Target, a Kazal-type serine protease inhibitor domain protein from Alphaproteobacteria: MKRRYAFSGPFLAMGLAFAGIPATSHAQAVKSNETIKTEYQYAAKVVCSLRFPHQDGTLAKGVYRTIVNIHNPTKKKFTIAAKVALSTEFGSASGPFSITPFRKAELQADGATELNCFDIAGYFCPINGVCVDFAFLEGFVVIKSPEPLDVVGVYSARHSDGEVETMDVDAVPQRQISEEVVLTAPEPKSEIKRHMEYPAKGSPASDGKEQPK

Starting binder: MVKKGEKMNLNGAIQLAAELAAKIAKREKAEEVQILLVSKKGRPPIISAPGEGKKIEVTEEDREVLREIARDIRVYVGDKEEIEAKYEKVLEEL

Backbone model:
């Protein structure tokens, strides 16, 4: 595991998440409220032979399959999101066919769902009207959730002699990302917004105040 | 040309091929445009952009993109039938 960094690194979340950079100046507004928002993340390894046995020499020749199982152990229904991030050649640029958009799914209380190799392949169709049909996928399913989940990877490999050689089941580590949310104070009703409704606000007539010219 | 001489990796080729397929399909309202990329790593993806059933036309501008990809990665463009046939042949070589 190369935690070094990639990511679970707290670095990313920290200051940058608050790109609300003006926090200091708005802190002067005396109306800041700090709220800790916690998000749970999981990165499940996936190895998928989608078109016949894997043969390129980087792994043993055979058929590899992954199923990512996801269970909501809570008593609440909520929505999770998942995406696929491929392990591309070292140093290559990323793009939408190496890191997909997130897709959402609702999990019932105590409900469970799965993402198997074909579900994972489906994340690459469509993206911006284009589909990519990979012969072999290797990378991660990245899951984020507002509540803790049980996430498990199930892995099998079948060699060219046709026998299932292994089936492994691994728990996927949880990462907690806590972000300090600095609320920019809504204008205090009494002081700043008194005339907001003025207007006619939506009205361009207002005059143009776009003169920031 | 930035990066003259830099080797095109498969991920970069996939991104370029996806952009090209979408451009061709939108411009020509072609039948499904497919691009097959074949690298030495034996991971020949097929990139597909759906179209509206007209004949595929490849311009000289499109060929320039294909030539840039082709420096390091074999590339084939065609309709579904042509690409499926080529794909099967490529798999026999791997």
């Amino acid at each position: 595991m190369k935690r070094r960094y990639a990511f679970s690194g707290p670095f990313l979340a920290m200051g940058l998440a608050f790109a609300g950079i003006p926090a200091t100046s708005h802190a002067q507004a005396v109306k800041s409220n700090e709220t800790i928002k916690t998000e749970y993340q999981y990165a499940a390894k996936v190895v998928c032979s989608l078109r016949f046995p894997h043969q390129d020499g980087t792994l043993a020749k055979g058929v590899y399959r992954t199923i990512v199982n996801i269970h909501n152990p809570t008593k609440k229904k909520f929505t999770i999101a998942a995406k696929v991030a491929l392990s591309t050649e070292f140093g290559s640029a990323s793009g939408p066919f190496s890191i997909t958009p997130f897709r959402k799914a609702e999990l019932q209380a105590d409900g469970a769902t799965e993402l198997n190799c074909f579900d994972i392949a489906g994340y690459f169709c469509p993206i911006n009207g284009v589909c990519v049909d990979f012969a072999f996928l290797e990378g991660f399913v990245v899951i984020k959730s507002p509540e803790p989940l049980d996430v498990v990877g199930v892995y099998s490999a079948r060699h060219s002699d046709g026998e299932v050689e292994t089936m492994d089941v691994d728990a996927v580590p949880q990462r907690q990302i806590s972000e300090e949310v600095v609320l920019t104070a809504p204008e205090p009703k009494s002081e700043i917004k008194r005339h907001m409704e003025y207007p006619a606000k939506g009205s361009p007539a207002s005059d143009g105040k776009e003169q920031p010219k | 040309m930035v990066k003259k001489g830099e080797k095109m990796n498969l991920n970069g080729a996939i991104q370029l091929a996806a952009e090209l397929a979408a451009k061709i399909a939108k411009r020509e309202k072609a039948e499904e445009v497919q691009i097959l990329l074949v690298s030495k790593k034996g991971r020949p993806p097929i990139i597909s952009a759906p179209g509206e059933g007209k004949k595929i036309e490849v311009t000289e501008e499109d060929r320039e993109v294909l030539r840039e990809i082709a420096r390091d990665i074999r590339v084939y463009v065609g309709d579904k039938e042509e690409i499926e046939a080529k794909y099967e042949k490529v798999l026999e070589e791997l």

None of these binders has been made or tested, and all structures and binding effects are computed predictions.

## Design 1: S48A

S48A is predicted to make the binder hold the target less well. Ser48, in the binder's second strand, forms a backbone hydrogen bond with the target's Cys131, and the variant has no reliable pose. Alanine offers the same backbone groups, so the missing hydroxyl may be what matters. The starting binder remains the running best.

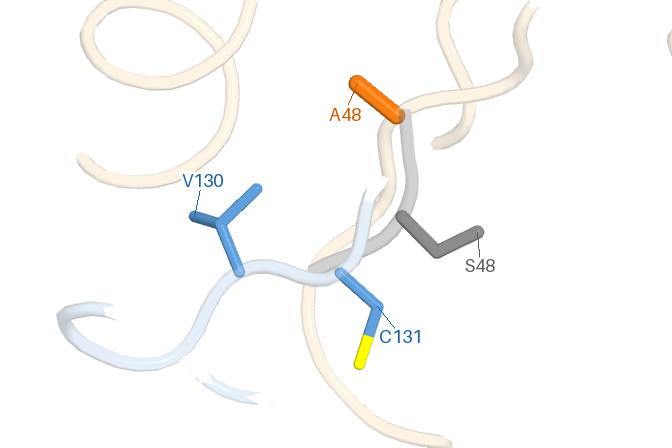
S48A is overlaid on the earlier pose near Val130 and Cys131, with the old side chain gray, the new one orange and target residues blue. These views use one predicted model apiece and draw its polar contacts as dashes; the discussion ignores those that don't recur across predictions.

## Design 2: I46L and S48A

Seemingly, the I46L/S48A variant has lower predicted affinity than the running best. Binder residues 46 and 48 pair through their backbones with the target's Asp133 and Cys131, and with both changed the docking is uncertain. Leucine favors strands less than isoleucine does, but S48A alone already carries a penalty, so I46L cannot be judged separately.

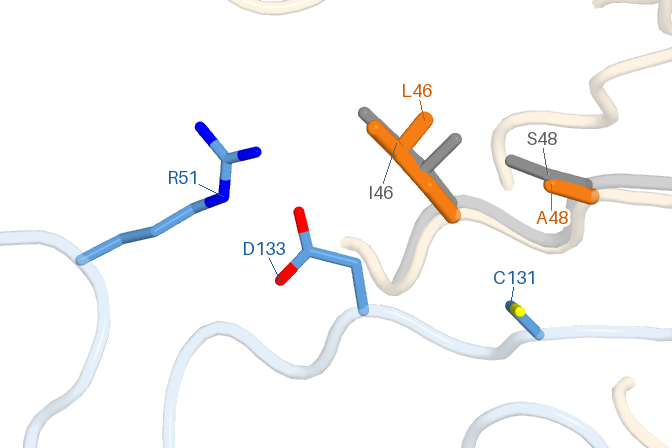
I46L and S48A are overlaid on the earlier pose near the target's Arg51, Cys131 and Asp133.

## Design 3: P50Y

Predicted binding drops sharply with P50Y. Pro50, in the binder loop after the second strand, only grazes the target's Gly129, and the tyrosine variant finds no convincing placement. Proline's compact ring may set a turn that a bulky, more flexible residue cannot maintain.

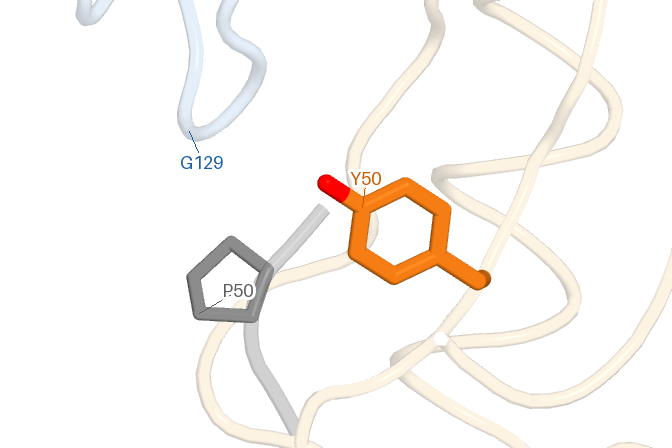
P50Y is overlaid on the earlier pose beside the target's Gly129.

## Design 4: A18Q

With A18Q, the modelled complex seems more loosely bound. Ala18, on the binder's first helix, rests against the target's Phe97, whereas the variant cannot be placed with confidence. A methyl group suits close packing on an aromatic ring, and glutamine is probably too long and polar for the space.

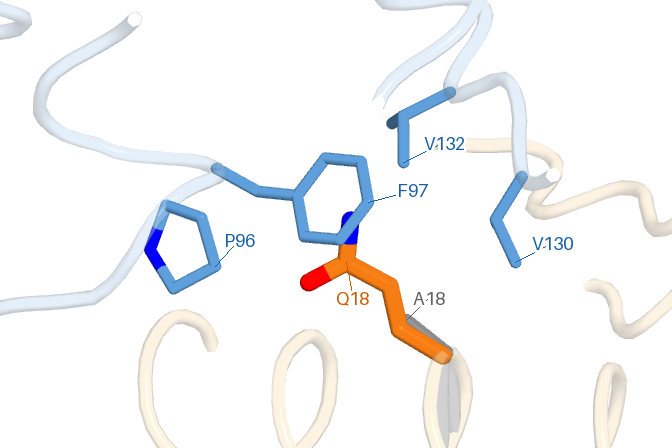
A18Q is overlaid on the earlier pose among the target's Pro96, Phe97, Val130 and Val132.

## Design 5: R43Y and S48V

Together, R43Y and S48V make the binder much worse at binding in the prediction. The binder's loop residue Arg43 forms a salt bridge with the target's Asp56 and lies against Phe136, while Ser48 pairs with Cys131. No dependable pose emerges for the variant. Tyrosine gives up the charge and valine the hydroxyl, and either or both could be responsible.

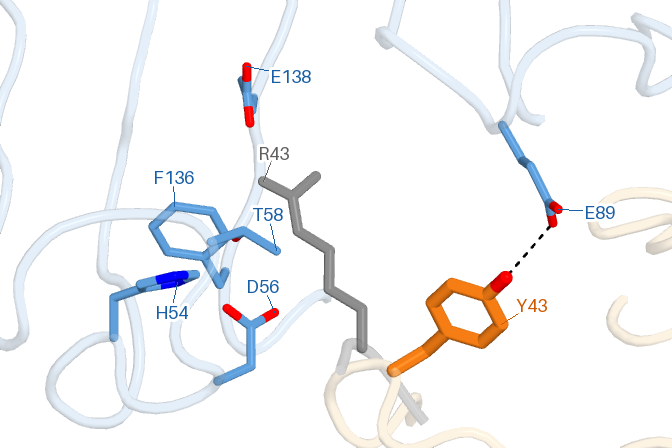
R43Y is shown with nearby target residues, including Asp56, Phe136 and Glu138.

## Design 6: S48H

The S48H variant's expected affinity is about the same as that of the running best. His48 keeps the backbone bond to the target's Cys131, packs against Cys131 and Asp133, and hydrogen-bonds to Asp133. The binder shifts, bringing its Pro45 onto the target's Phe134. Position 48 can apparently take a larger polar residue, but the added contacts bring no clear gain and Ser48 stays.

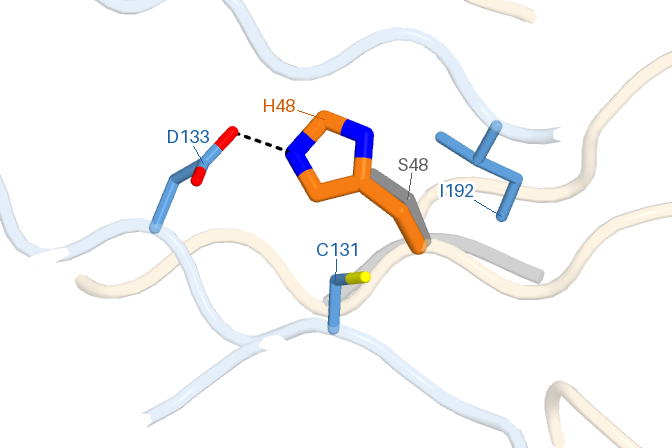
S48H is shown near the target's Cys131, Asp133 and Ile192, with the old binder overlaid on the new pose.

## Design 7: I47L

Computed binding goes down with I47L. Ile47, between the binder's two backbone-paired strand residues, packs against the target's Val132, and leucine leaves the pose in doubt. Both side chains are hydrophobic and equal in size, which suggests that isoleucine's branch near the backbone matters for the strand or its fit.

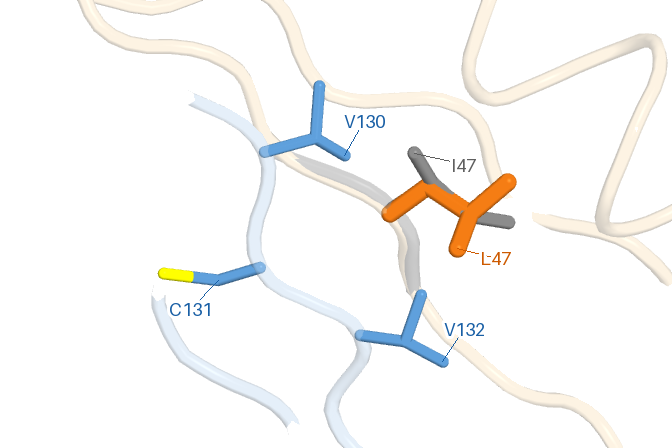
I47L is overlaid on the earlier pose beside the target's Val130, Cys131 and Val132.

## Design 8: E52K

With E52K, the predicted complex seems more tightly bound. Neither glutamate nor lysine at this binder loop position holds a lasting contact with the target, although the binder's Arg43 gains a salt bridge to the target's Glu138. The charge reversal may improve longer-range electrostatics, but local contacts do not explain the gain. This design becomes the running best, and E52K is carried forward.

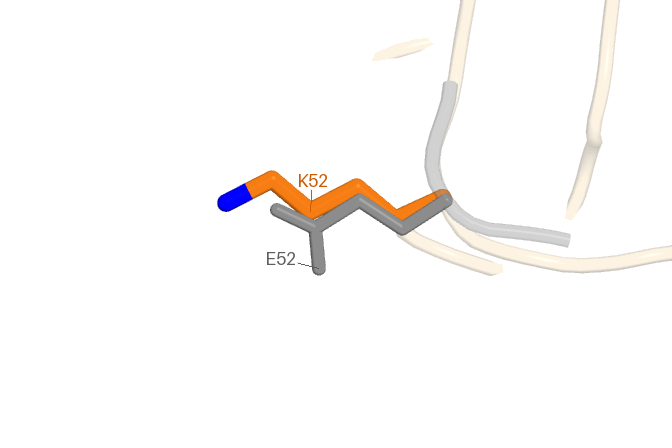
E52K is shown with no target residue near enough to be drawn.

## Design 9: E84R

E84R makes the binder grip the target less well in the model. Glu84, on the binder's third helix, forms a salt bridge with the target's Arg51, while Arg84 makes no stable contact. The bridge from the binder's Arg43 to Glu138 also disappears. Replacing an attractive charge pair with like charges plausibly accounts for the loss, and Glu84 is retained.

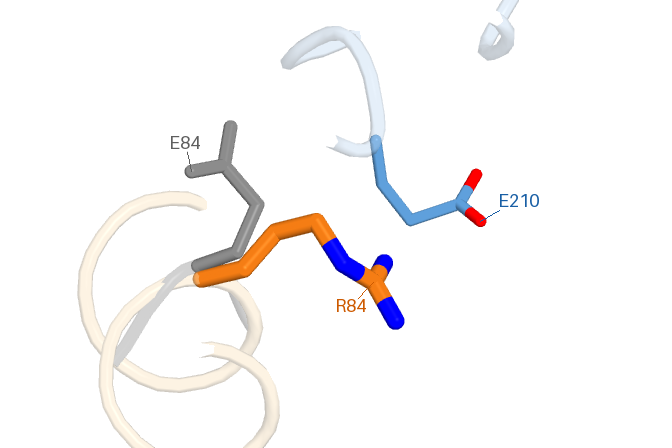
E84R is shown near the target's Glu210, with the old binder overlaid on the new pose.

## Design 10: V2I

The V2I variant appears to have much the same predicted affinity as the running best. Position 2, at the binder's amino terminus, has no persistent target contact with either side chain. The salt bridge between the binder's Lys41 and the target's Glu89 is lost at no evident cost. Val2 stays.

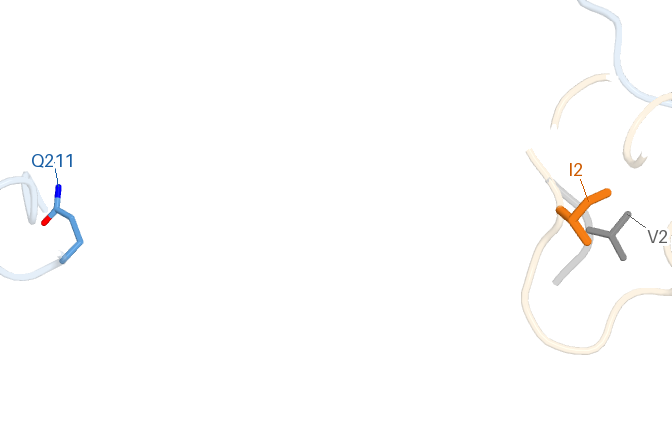
V2I is shown with the target's Gln211.

## Design 11: V2T and G42A

Modelled binding falls with V2T and G42A. The binder's Thr2, like valine, stays out of regular contact, while Ala42 brushes the target's Asp56, where glycine made no steady contact. The pose moves and the Lys41 bridge to the target's Glu89 is lost. Alanine may restrict a loop shape that glycine allows, but neither change is isolated, and neither is kept.

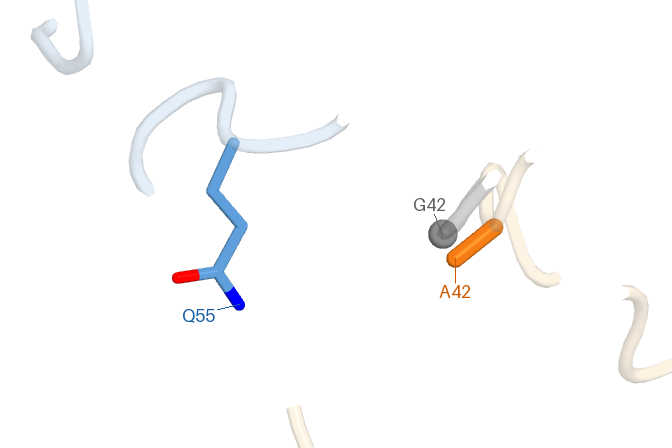
G42A is shown near the target's Gln55.

## Design 12: E88D

With E88D, the computed complex seems about as tightly bound as the running best. Glu88, on the binder's third helix, only just reaches the target's Phe52, and the shorter aspartate loses that contact. The binder repositions and its Arg43 gives up the salt bridge to the target's Asp56. Neither interaction looks essential, and the change is not adopted.

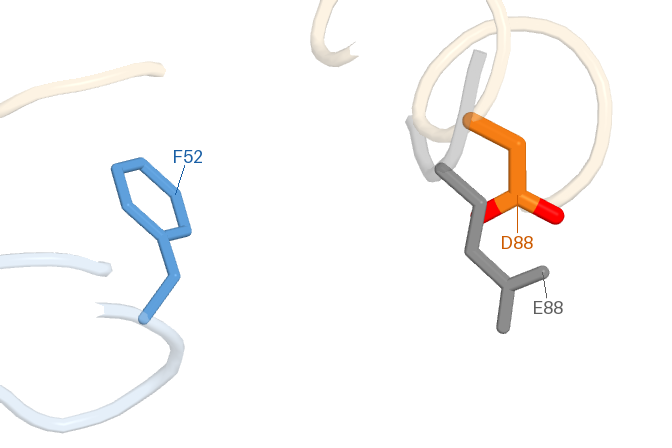
E88D is shown beside the target's Phe52.

## Design 13: A22I

A22I leaves the binder's predicted hold on the target essentially unchanged. Ala22, on the first helix, skims the target's Val130, while isoleucine packs against both Gly129 and Val130. In the shifted pose, the binder's Ile47 also meets Val130 and its Lys80 packs and hydrogen-bonds with His195, but Lys41 loses its bridge to Glu89. There seems to be room for hydrophobic bulk here without a net benefit, so Ala22 stays.

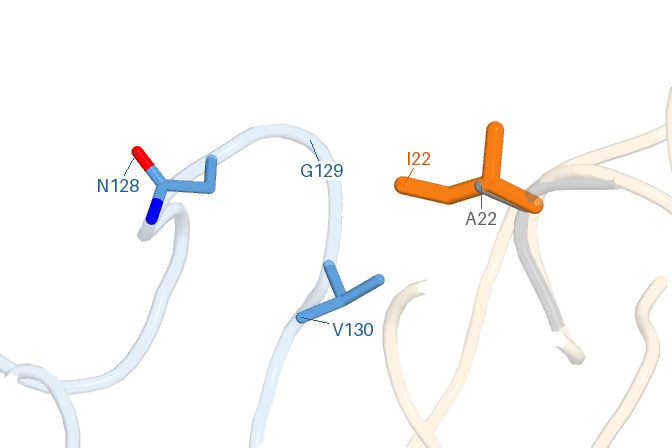
A22I is shown near the target's Asn128, Gly129 and Val130, with the old binder overlaid on the new pose.

## Design 14: S48L

The S48L variant's predicted affinity is far lower than that of the running best. Where the binder's Ser48 pairs with the target's Cys131, leucine yields no trustworthy pose. Size alone is an unlikely cause, since histidine is tolerated and alanine is not. Every variant with a nonpolar residue here fares worse, suggesting a need for a side chain that can hydrogen-bond.

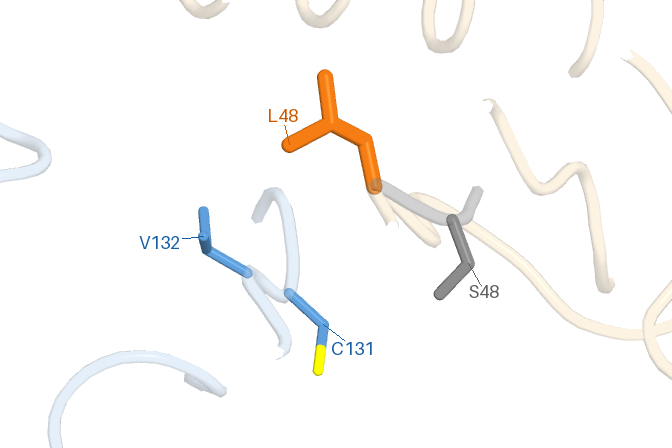
S48L is shown beside the target's Cys131 and Val132.

## Design 15: N9T and K29N

Predicted binding rises greatly with N9T and K29N. Just before the binder's first helix, Asn9 lightly touches the target's Glu89 and Ser92, whereas Thr9 packs against both. The binder's loop position 29 has no steady contact before or after.

As the pose adjusts, the binder's Leu10 gains a backbone hydrogen bond to Glu89, Gln15 bonds to the backbone of Phe97, and Lys52 forms a salt bridge with Glu191, while Lys41 loses its bridge to Glu89. Threonine often caps helices and may seat this one more snugly, though the changes are not tested separately. Both join E52K in the new running best.

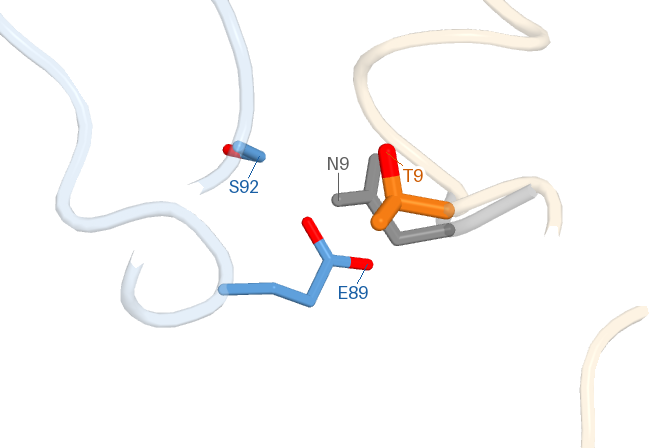
N9T is shown beside the target's Glu89 and Ser92, with the old binder overlaid on the new pose.

## Design 16: N11S and A13G

With N11S and A13G, the modelled complex seems looser. Asn11, on the binder's first helix, packs against the target's Thr88 and hydrogen-bonds with Glu89 and Ala93. Ser11 keeps only the packing, and position 13 makes no steady contact either way. The binder shifts, losing Gln15's bond to the target's Phe97 and the packing of Ser48 and Pro50 on Ile192. Serine may be too short and glycine may loosen the helix, but their effects cannot be separated. Neither is kept.

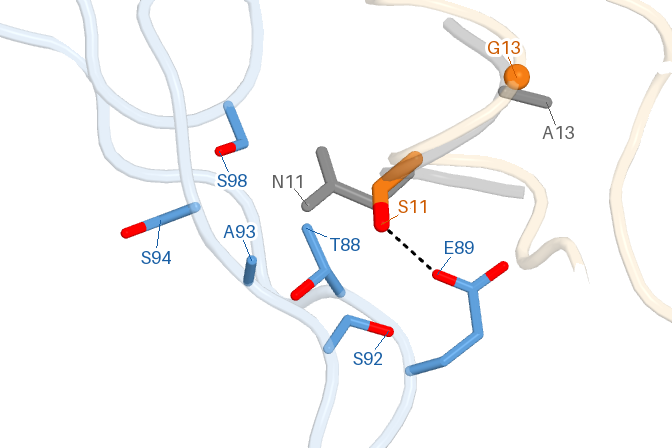
N11S and A13G are shown with nearby target residues, including Thr88, Glu89, Ser92 and Ala93.

## What the target wants

Design 15 is the best overall, carrying N9T, K29N and E52K. It has a confidently modelled interface and is predicted to bind far better than the starting binder.

Final binder: MVKKGEKMTLNGAIQLAAELAAKIAKRENAEEVQILLVSKKGRPPIISAPGKGKKIEVTEEDREVLREIARDIRVYVGDKEEIEAKYEKVLEEL

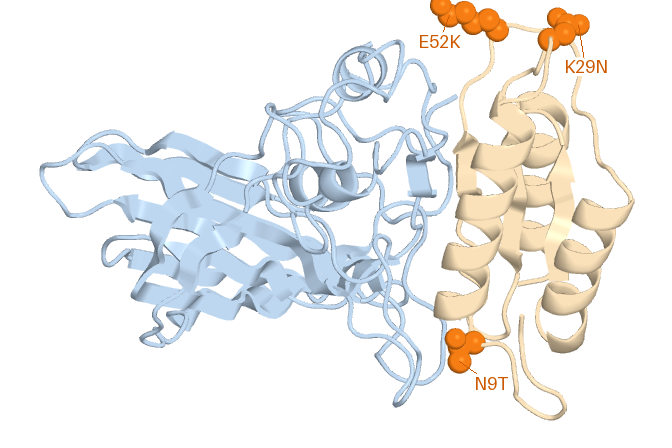
The final complex is shown with the target pale blue, the binder pale orange and the side chains that differ from the start as orange spheres.

The predictions favor a binder strand whose residues 46 and 48 pair with the target's Asp133 and Cys131, with isoleucine at 47 against Val132, serine or histidine at 48, and proline at 50. On the first helix, they favor a small Ala18 against the target's Phe97, alongside hydrophobic Ile14 and hydrogen-bonding Gln15. Thr9 and Asn11 hold the target loop from Thr88 to Ala93, though their support comes from paired changes.

Around this core, the favored binder places acidic Glu84 and aromatic Tyr87 at the target's Arg51, basic Lys52 near Glu191, Arg43 on Phe136, and Leu91 on Phe52. The salt bridges from binder residues 41 and 43 appear dispensable, and extra contacts alone do not ensure better predicted binding. The predictions weigh against nonpolar residues at 48, leucine at 47, tyrosine at 50, glutamine at 18 and a positive charge at 84.